# Designing a minibinder for an SRPBCC domain protein

The starting design is a 91-residue minibinder that lays its second helix across an SRPBCC domain-containing protein from Actinomycetes.

Target sequence: MSSYEARLTITREGAGLTARLALPGRTAQDALGAFTEPESLRKWWPGELTADLRRGGAYRVHFAPLGQTMTGVVEAYVPDERLVFTWGWAHELELAGRYQVAVSVHDQPDGTVLELQHGPRPGAELTPREGEVEGHLEGWEYFLPRLALAV

Starting binder: SDAERVREIAAELREIAASGQFARNAFRLLRLVMELDEIAERRDAYARRSGGRRARRAPIVRLFRLGGDALRLVFDGDRLTVEPGPAEEIR

Folding the sequences together gives this model.
Amino acid sequence: MSSYEARLTITREGAGLTARLALPGRTAQDALGAFTEPESLRKWWPGELTADLRRGGAYRVHFAPLGQTMTGVVEAYVPDERLVFTWGWAHELELAGRYQVAVSVHDQPDGTVLELQHGPRPGAELTPREGEVEGHLEGWEYFLPRLALAV
Amino acid sequence: SDAERVREIAAELREIAASGQFARNAFRLLRLVMELDEIAERRDAYARRSGGRRARRAPIVRLFRLGGDALRLVFDGDRLTVEPGPAEEIR
Repeated sequence: MSSYEARLTITREGAGLTARLALPGRTAQDALGAFTEPESLRKWWPGELTADLRRGGAYRVHFAPLGQTMTGVVEAYVPDERLVFTWGWAHELELAGRYQVAVSVHDQPDGTVLELQHGPRPGAELTPREGEVEGHLEGWEYFLPRLALAV
Repeated sequence: SDAERVREIAAELREIAASGQFARNAFRLLRLVMELDEIAERRDAYARRSGGRRARRAPIVRLFRLGGDALRLVFDGDRLTVEPGPAEEIR
């Protein structure tokens, strides 16, 4: 039993997923900062962030443990509220920009709630490769609890 | 040591990822490498508490599914076995 127990719920919907993470005692700034501030991000997601947080700016995370880079473009950024970036791996040009991650944070009286959606970009219809969505789900199941411990 | 053996398996998975064979599973592979690093750290911590000697434990079996591929990890005491697995679950 942990005094800092975060509650994570992830549901899969077709080619996408929605995760909700309760962060007791944290602010929206704390929660979104975990995706926007390099020092905060590396505490839970073992990567080096390079980001230009404006529509059209780069959003890249290099994961040294894997030798791979997640490469995206910022579609929306509202400080302390919302970040949307496209999701692709630098070695897979055919998938660049077809998926996106949307992170929204909502202050509550005793903390904040982080909502993450990872799936096809709005209006897009795509057929996931075998195991692809499962891989997204399994990744967030592992890393989002680490985010909750790190903020 | 157990921890070194687990870290060697993580290095093997990293080489597989770098080859591009499982490119569509990069996020899943990142999780697996990190999870193995955590297992290695737990083994180091246990060794420190027990003065370097490990009590024998029941084998740990992990099946990793990587899209159309599967890896079977068996961790028995201070030995870890990595096998190419079938698509079926552990029997």

Binder Phe27 sits in a largely aromatic pocket formed by target Trp45, Trp87, His136, Gly139, Trp140 and Phe143. Binder Leu30 and Met34 extend this nonpolar contact, while binder Arg28 and Glu38 form salt bridges with target Glu138 and Arg146.

All structures and effects here come from comparing computed predictions, not from measurements. Each variant is judged against the reference, the best design so far, and every substitution is in the binder.

## Helix 2 and the approach from helix 1

Problem: What does Arg28Ala, in helix 2, do?

Solution: It is computed to be about neutral, and the reference stays. Arg28's salt bridge to target Glu138 and hydrogen bond to the target Gly131 backbone disappear, but alanine still rests against target Gly135 and Glu138. Binder Arg65 and Gly67 also reach target Glu138, which may compensate.

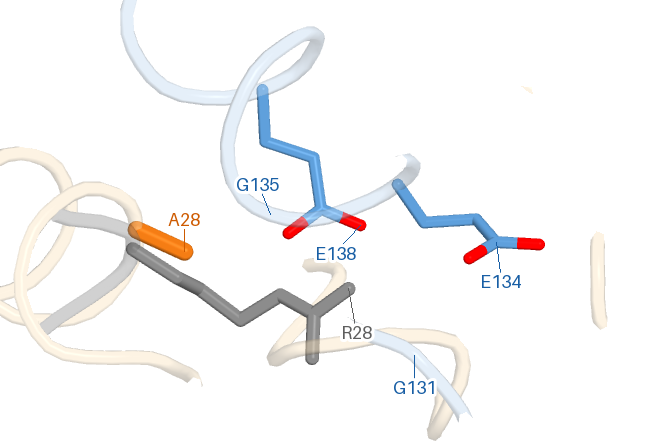
Arg28Ala beside target Gly131, Gly135 and Glu138, with the old side chain gray, the new one orange and target residues blue. The close-ups each come from a single predicted structure, whose polar contacts are dashed; the text follows the consensus of the predictions, so the two can differ.

Problem: How do Ala17Leu in helix 1, Arg24Phe in the following loop and Glu35Gly in helix 2 fare together?

Solution: The variant is expected to be a weaker binder and is dropped. It has no reliable pose to inspect. Leucine might crowd target Leu66, phenylalanine cannot repeat Arg24's hydrogen bond to the target Glu130 backbone, and glycine gives up side-chain contact with target Tyr142 while loosening the helix. Any could be responsible.

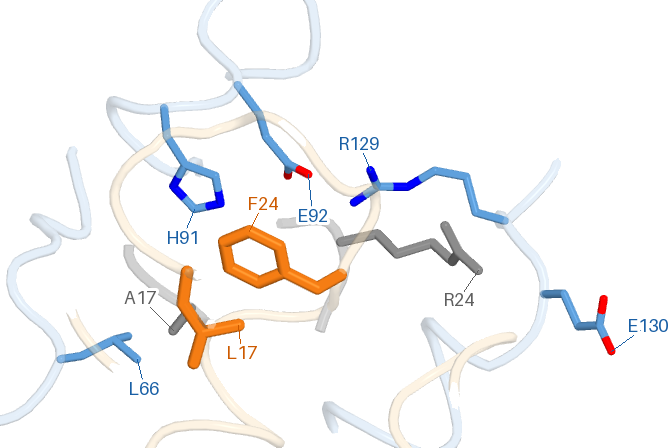
Arg24Phe and Ala17Leu with target Leu66, His91, Glu92, Arg129 and Glu130.

Problem: What follows from Arg14Lys, in helix 1?

Solution: The substitution is computed to be favorable and enters the reference. Arg14 touched target Pro65 and hydrogen-bonded to its backbone, whereas lysine makes no lasting contact. Binder Ala23 gains a backbone hydrogen bond to target His91 and binder Leu30 reaches target Pro46, though binder Ala17 loses its bond to target Gln68. The binder may settle differently, but these contacts do not clearly explain the gain.

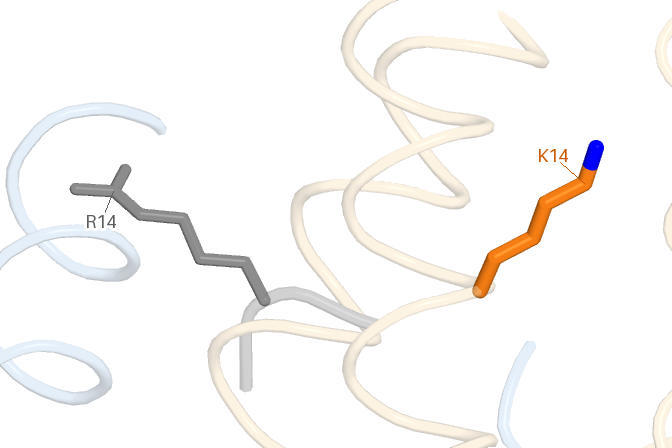
Arg14Lys, with the old binder overlaid on the new pose and no target residue near enough to show.

## The strands and the aromatic pocket

Problem: What is the effect of Asp69Thr, in strand 2?

Solution: It is computed to be strongly unfavorable and is set aside. Neither side chain holds a contact with the target. Binder Arg28 and Met34 lose hydrogen bonds to target Gly131 and Tyr142, respectively, suggesting an indirect effect whose cause is unclear.

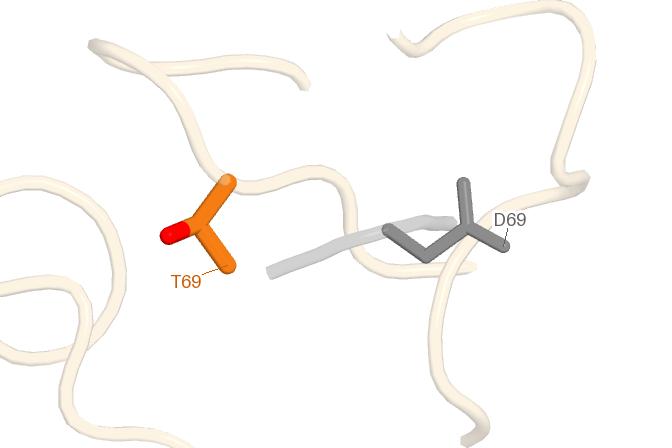
Asp69Thr, with the old binder overlaid on the new pose and no target residue within drawing range.

Problem: What happens with Phe27Met, Arg28Gly and Met34Arg, all in helix 2?

Solution: A much weaker binder is expected, so the reference stands. The model cannot place this variant with confidence. Plausible costs include losing the ring in the pocket, destabilizing the helix with glycine, and bringing a charge to where Met34 met target Pro46, Pro65, Tyr142 and Phe143.

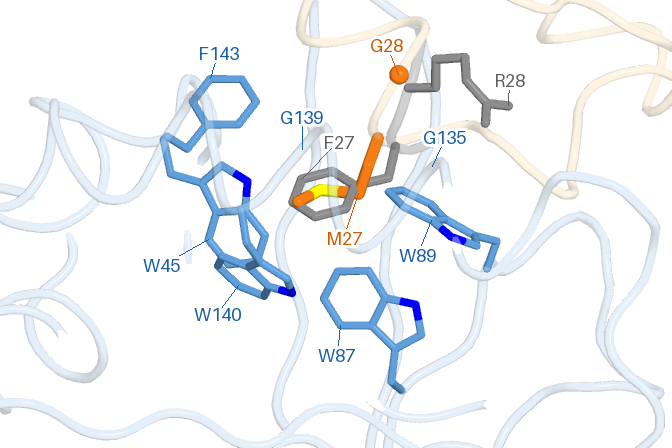
Phe27Met and Arg28Gly among target Trp45, Trp87, Gly135, Trp140 and Phe143.

Problem: How does Phe27Trp fare alongside Arg62Lys, in strand 1?

Solution: The pair is computed to be highly unfavorable and is discarded. Tryptophan keeps phenylalanine's partners and adds target Trp89, but binder Arg28 loses hold of target Gly131 and Gly135. The larger ring may displace its neighbor. Position 62 makes no stable contact either way, although its role is not isolated.

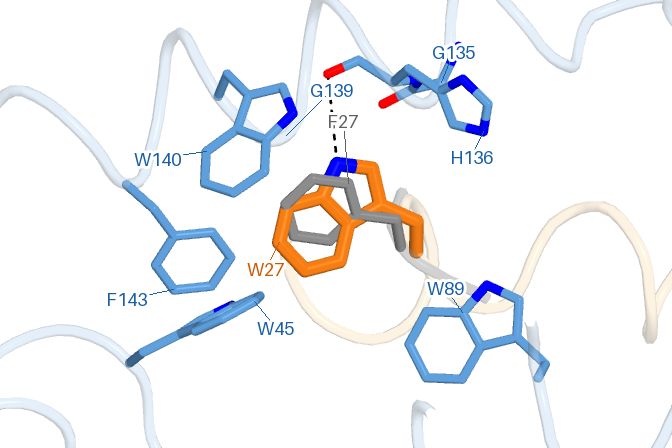
Phe27Trp with target Trp45, Trp89, His136, Trp140 and Phe143.

Problem: What does Phe64Leu, in strand 1, change?

Solution: Predicted binding is essentially unchanged, and Phe64 stays. Both side chains only graze target Pro65 and Leu66, so the ring probably contributes little there.

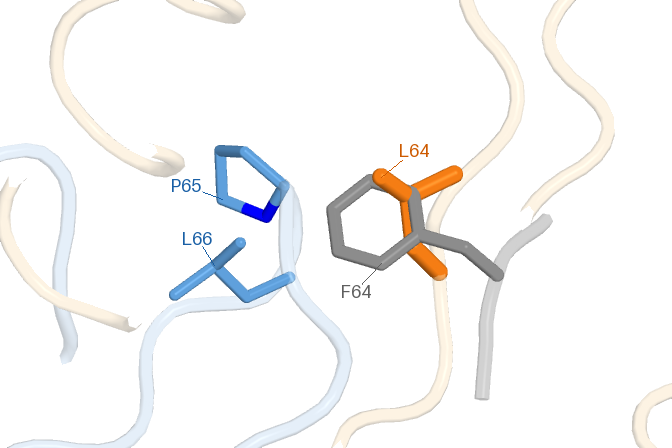
Phe64Leu beside target Pro65 and Leu66.

Problem: What comes of combining Phe27Met with Glu38His, farther along helix 2?

Solution: This variant is expected to bind far more weakly and is not kept. No dependable pose emerges. Methionine lacks the flat ring that filled the pocket, and histidine lacks the negative charge that paired Glu38 with target Arg146. Either loss could matter.

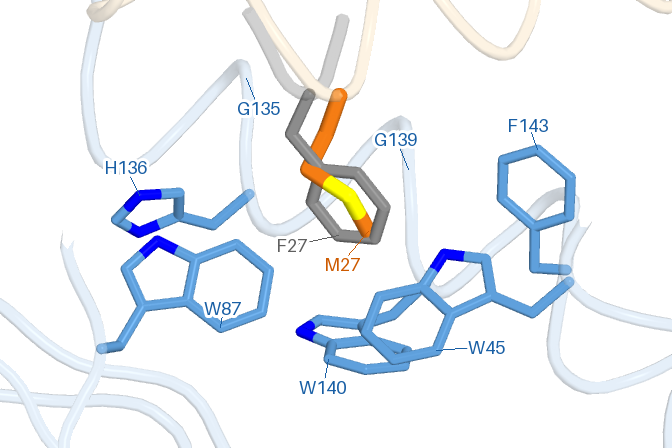
Phe27Met with target Trp45, Trp87, His136, Trp140 and Phe143.

## Around the pocket's rim

Problem: How do Ala26Thr and Arg31Ala in helix 2 fare with Pro84Ser in strand 3?

Solution: The variant is expected to be a stronger binder and becomes the reference. Ala26 touched only target Trp89; threonine also meets target Gln68 and hydrogen-bonds to target His91. Ala31 gives up arginine's polar links to target Glu138 and Glu141 but lies against target Tyr142 and Phe143. Position 84 has no persistent contact before or after. Small side chains may fit this rim well, though the credit cannot be divided.

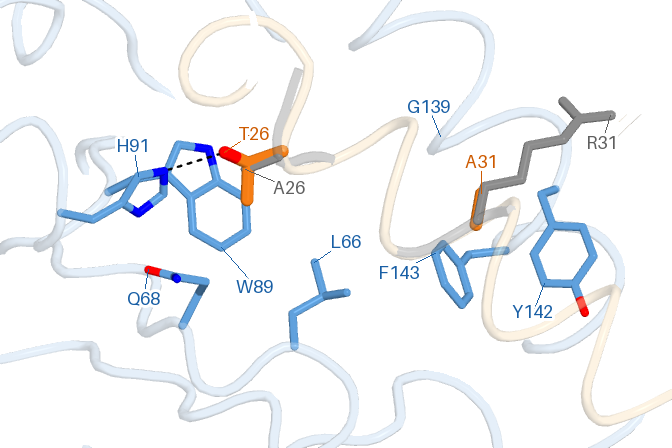
Arg31Ala and Ala26Thr with target Gln68, Trp89, His91, Tyr142 and Phe143.

Problem: What results from Phe22Trp, in the loop before helix 2, together with Phe27Ile?

Solution: The computed effect is strongly unfavorable, leaving the reference in place. The pose is too uncertain to read. Branched isoleucine may fill the pocket poorly, or tryptophan may be too bulky where Phe22 touched target Gln68.

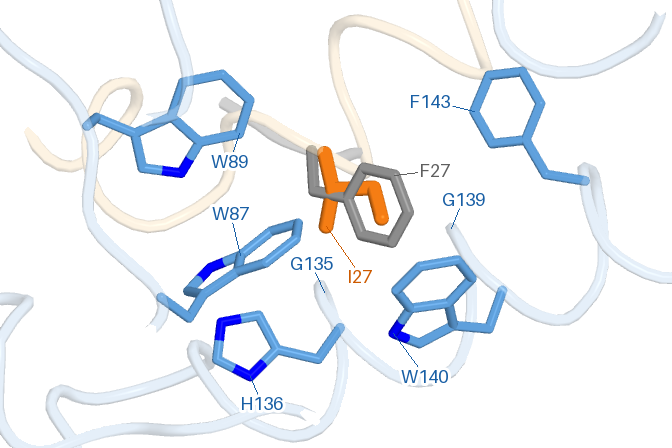
Phe27Ile with target Trp87, Trp89, His136, Trp140 and Phe143.

Problem: What do Thr26Phe and Ala31Arg do together?

Solution: They are computed to be very unfavorable and are dropped. The binder shifts: Phe26 reaches target Phe63 and Leu66 but loses the bond to target His91, Arg31 keeps target Tyr142 but not Phe143, and binder Phe27 leaves target His136. Earlier references accommodated Arg31, so bulk at position 26 is the likelier cause.

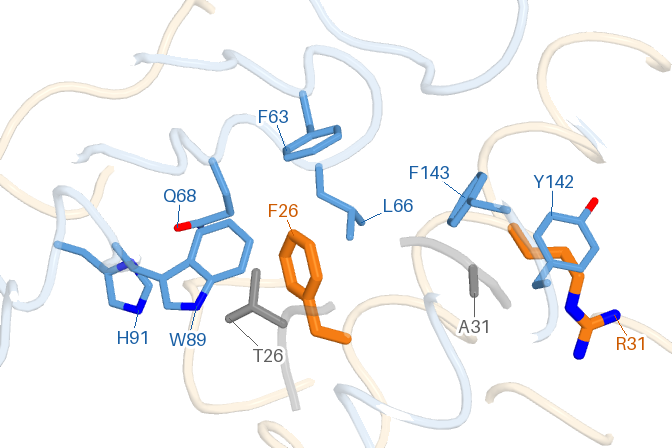
Thr26Phe and Ala31Arg with target Phe63, Leu66, Trp89, His91, Tyr142 and Phe143.

Problem: What is the effect of the loop substitution Arg24Ala?

Solution: It is computed to make little difference, and Arg24 is retained. Alanine still touches target Arg129. Losing the hydrogen bond to the target Glu130 backbone may be offset by removing a positive charge beside target Arg129.

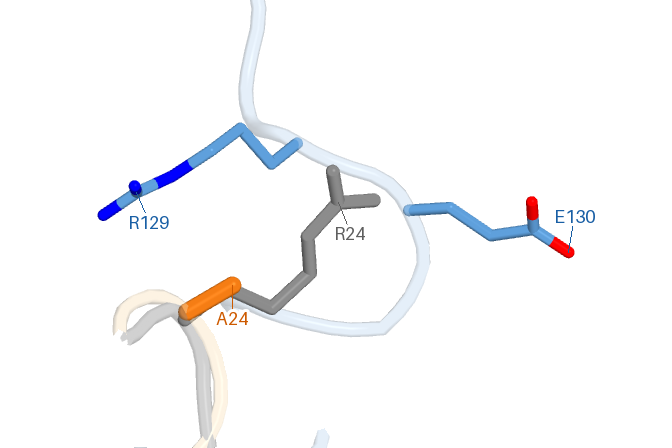
Arg24Ala beside target Arg129 and Glu130.

Problem: How does helix 2 respond to Thr26Asp with Leu30Lys?

Solution: The expected result is a far weaker binder, which is not carried forward. No trustworthy pose is found. Leu30 lay among target Pro46, Phe63, Pro65, Leu66 and Phe143, where burying lysine's charge would probably be costly. Aspartate may likewise sit poorly against target Trp89.

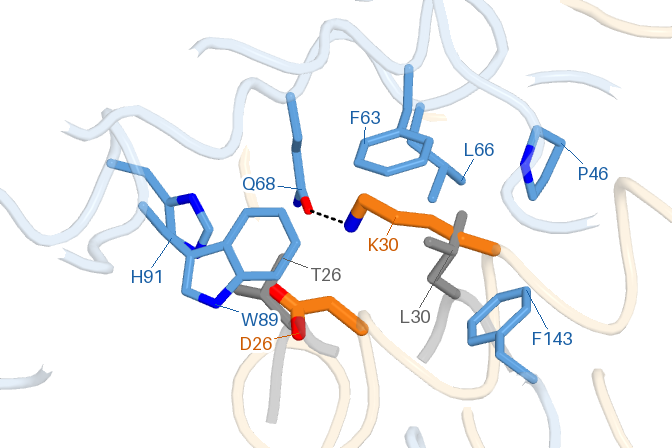
Leu30Lys and Thr26Asp with target Pro46, Phe63, Leu66, Trp89, His91 and Phe143.

## The target's Pro65 loop and the pocket

Problem: What happens when Asp37Arg, in helix 2, accompanies Asp69Thr?

Solution: The pair is computed to be favorable, and both join the reference. Neither aspartate engaged the target steadily. Now Arg37 rests on target Pro65, while Thr69 hydrogen-bonds to target Gln68 and the target Leu66 backbone. Binder Ser84 also bonds to the target Pro65 backbone. Asp69Thr alone was strongly unfavorable earlier, so its effect apparently depends on Arg37, the substitutions adopted since, or both.

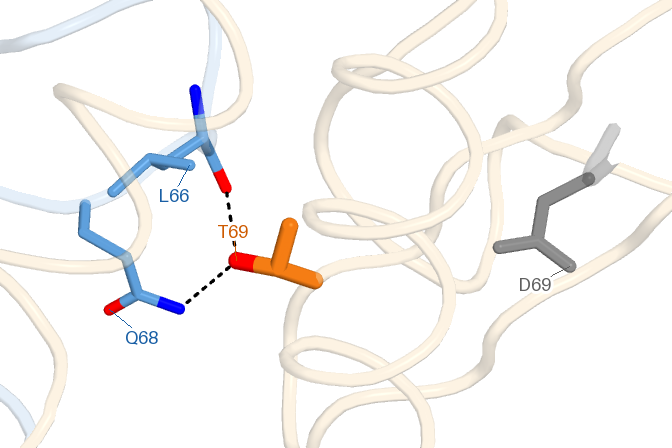
Asp69Thr near target Leu66 and Gln68, with the old binder overlaid on the new pose.

Problem: What do Phe27Tyr, Arg28Tyr and Thr69Gly do in combination?

Solution: Much weaker binding is expected, and the reference holds. Tyr27 stays in the pocket and adds a hydrogen bond to target Trp45, yet binder Leu30 loses target Pro46 and Pro65. Tyr28 gives up the salt bridge to target Glu138, and Gly69 loses all of threonine's contacts. Since Arg28Ala was tolerated, the salt bridge alone seems an unlikely explanation.

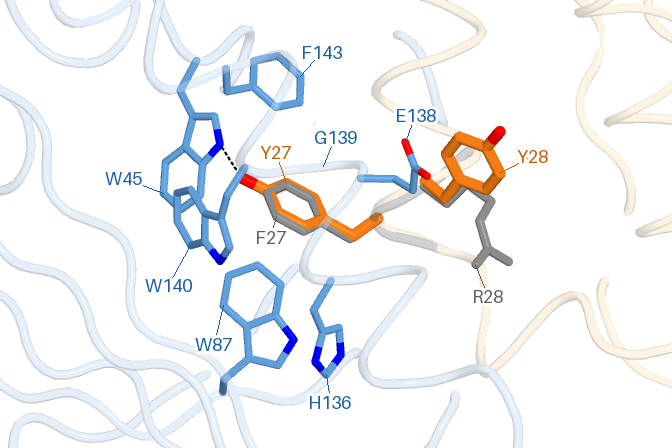
Phe27Tyr and Arg28Tyr with target Trp45, Trp87, Glu138, Trp140 and Phe143.

## The assembled interface

The best design carries Arg14Lys, Ala26Thr, Arg31Ala, Asp37Arg, Asp69Thr and Pro84Ser. It has a confidently modelled interface and is expected to be a much stronger binder than the start.

Final binder: SDAERVREIAAELKEIAASGQFARNTFRLLALVMELREIAERRDAYARRSGGRRARRAPIVRLFRLGGTALRLVFDGDRLTVESGPAEEIR

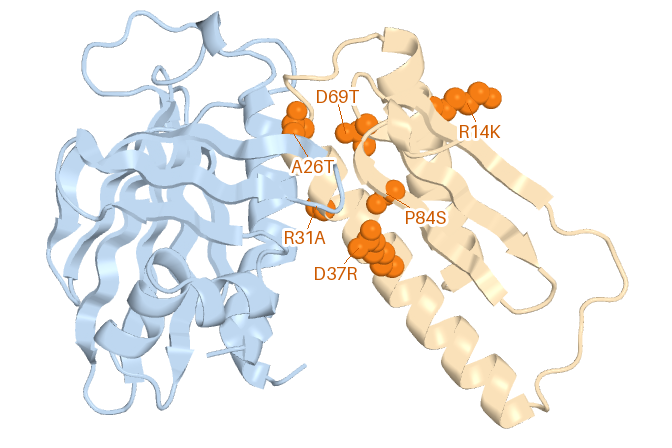
The final complex, with the target pale blue, the binder pale orange and the changed side chains as orange spheres.

## What this target wants

The predictions favor phenylalanine at binder position 27 in the aromatic pocket, with nonpolar Leu30 and Met34 beside it. Every variant replacing Phe27 fared much worse, although each also carried other substitutions.

Around that core, they favor a small hydrogen-bonding side chain at binder position 26 for target His91, with alanine accepted at 31. Binder Glu38 supplies an acidic partner for target Arg146. Binder Arg37, Thr69 and Ser84 together engage the target from Pro65 to Gln68, though Thr69 appears to need that setting. Binder positions 24 and 28 each tolerate alanine, and 64 tolerates leucine.

The predictions argue against charges at binder positions 26, 30 and 34, bulk at 26 and glycine in helix 2, all inferred from combined substitutions. An added contact is no guarantee of improvement if the core loses its fit.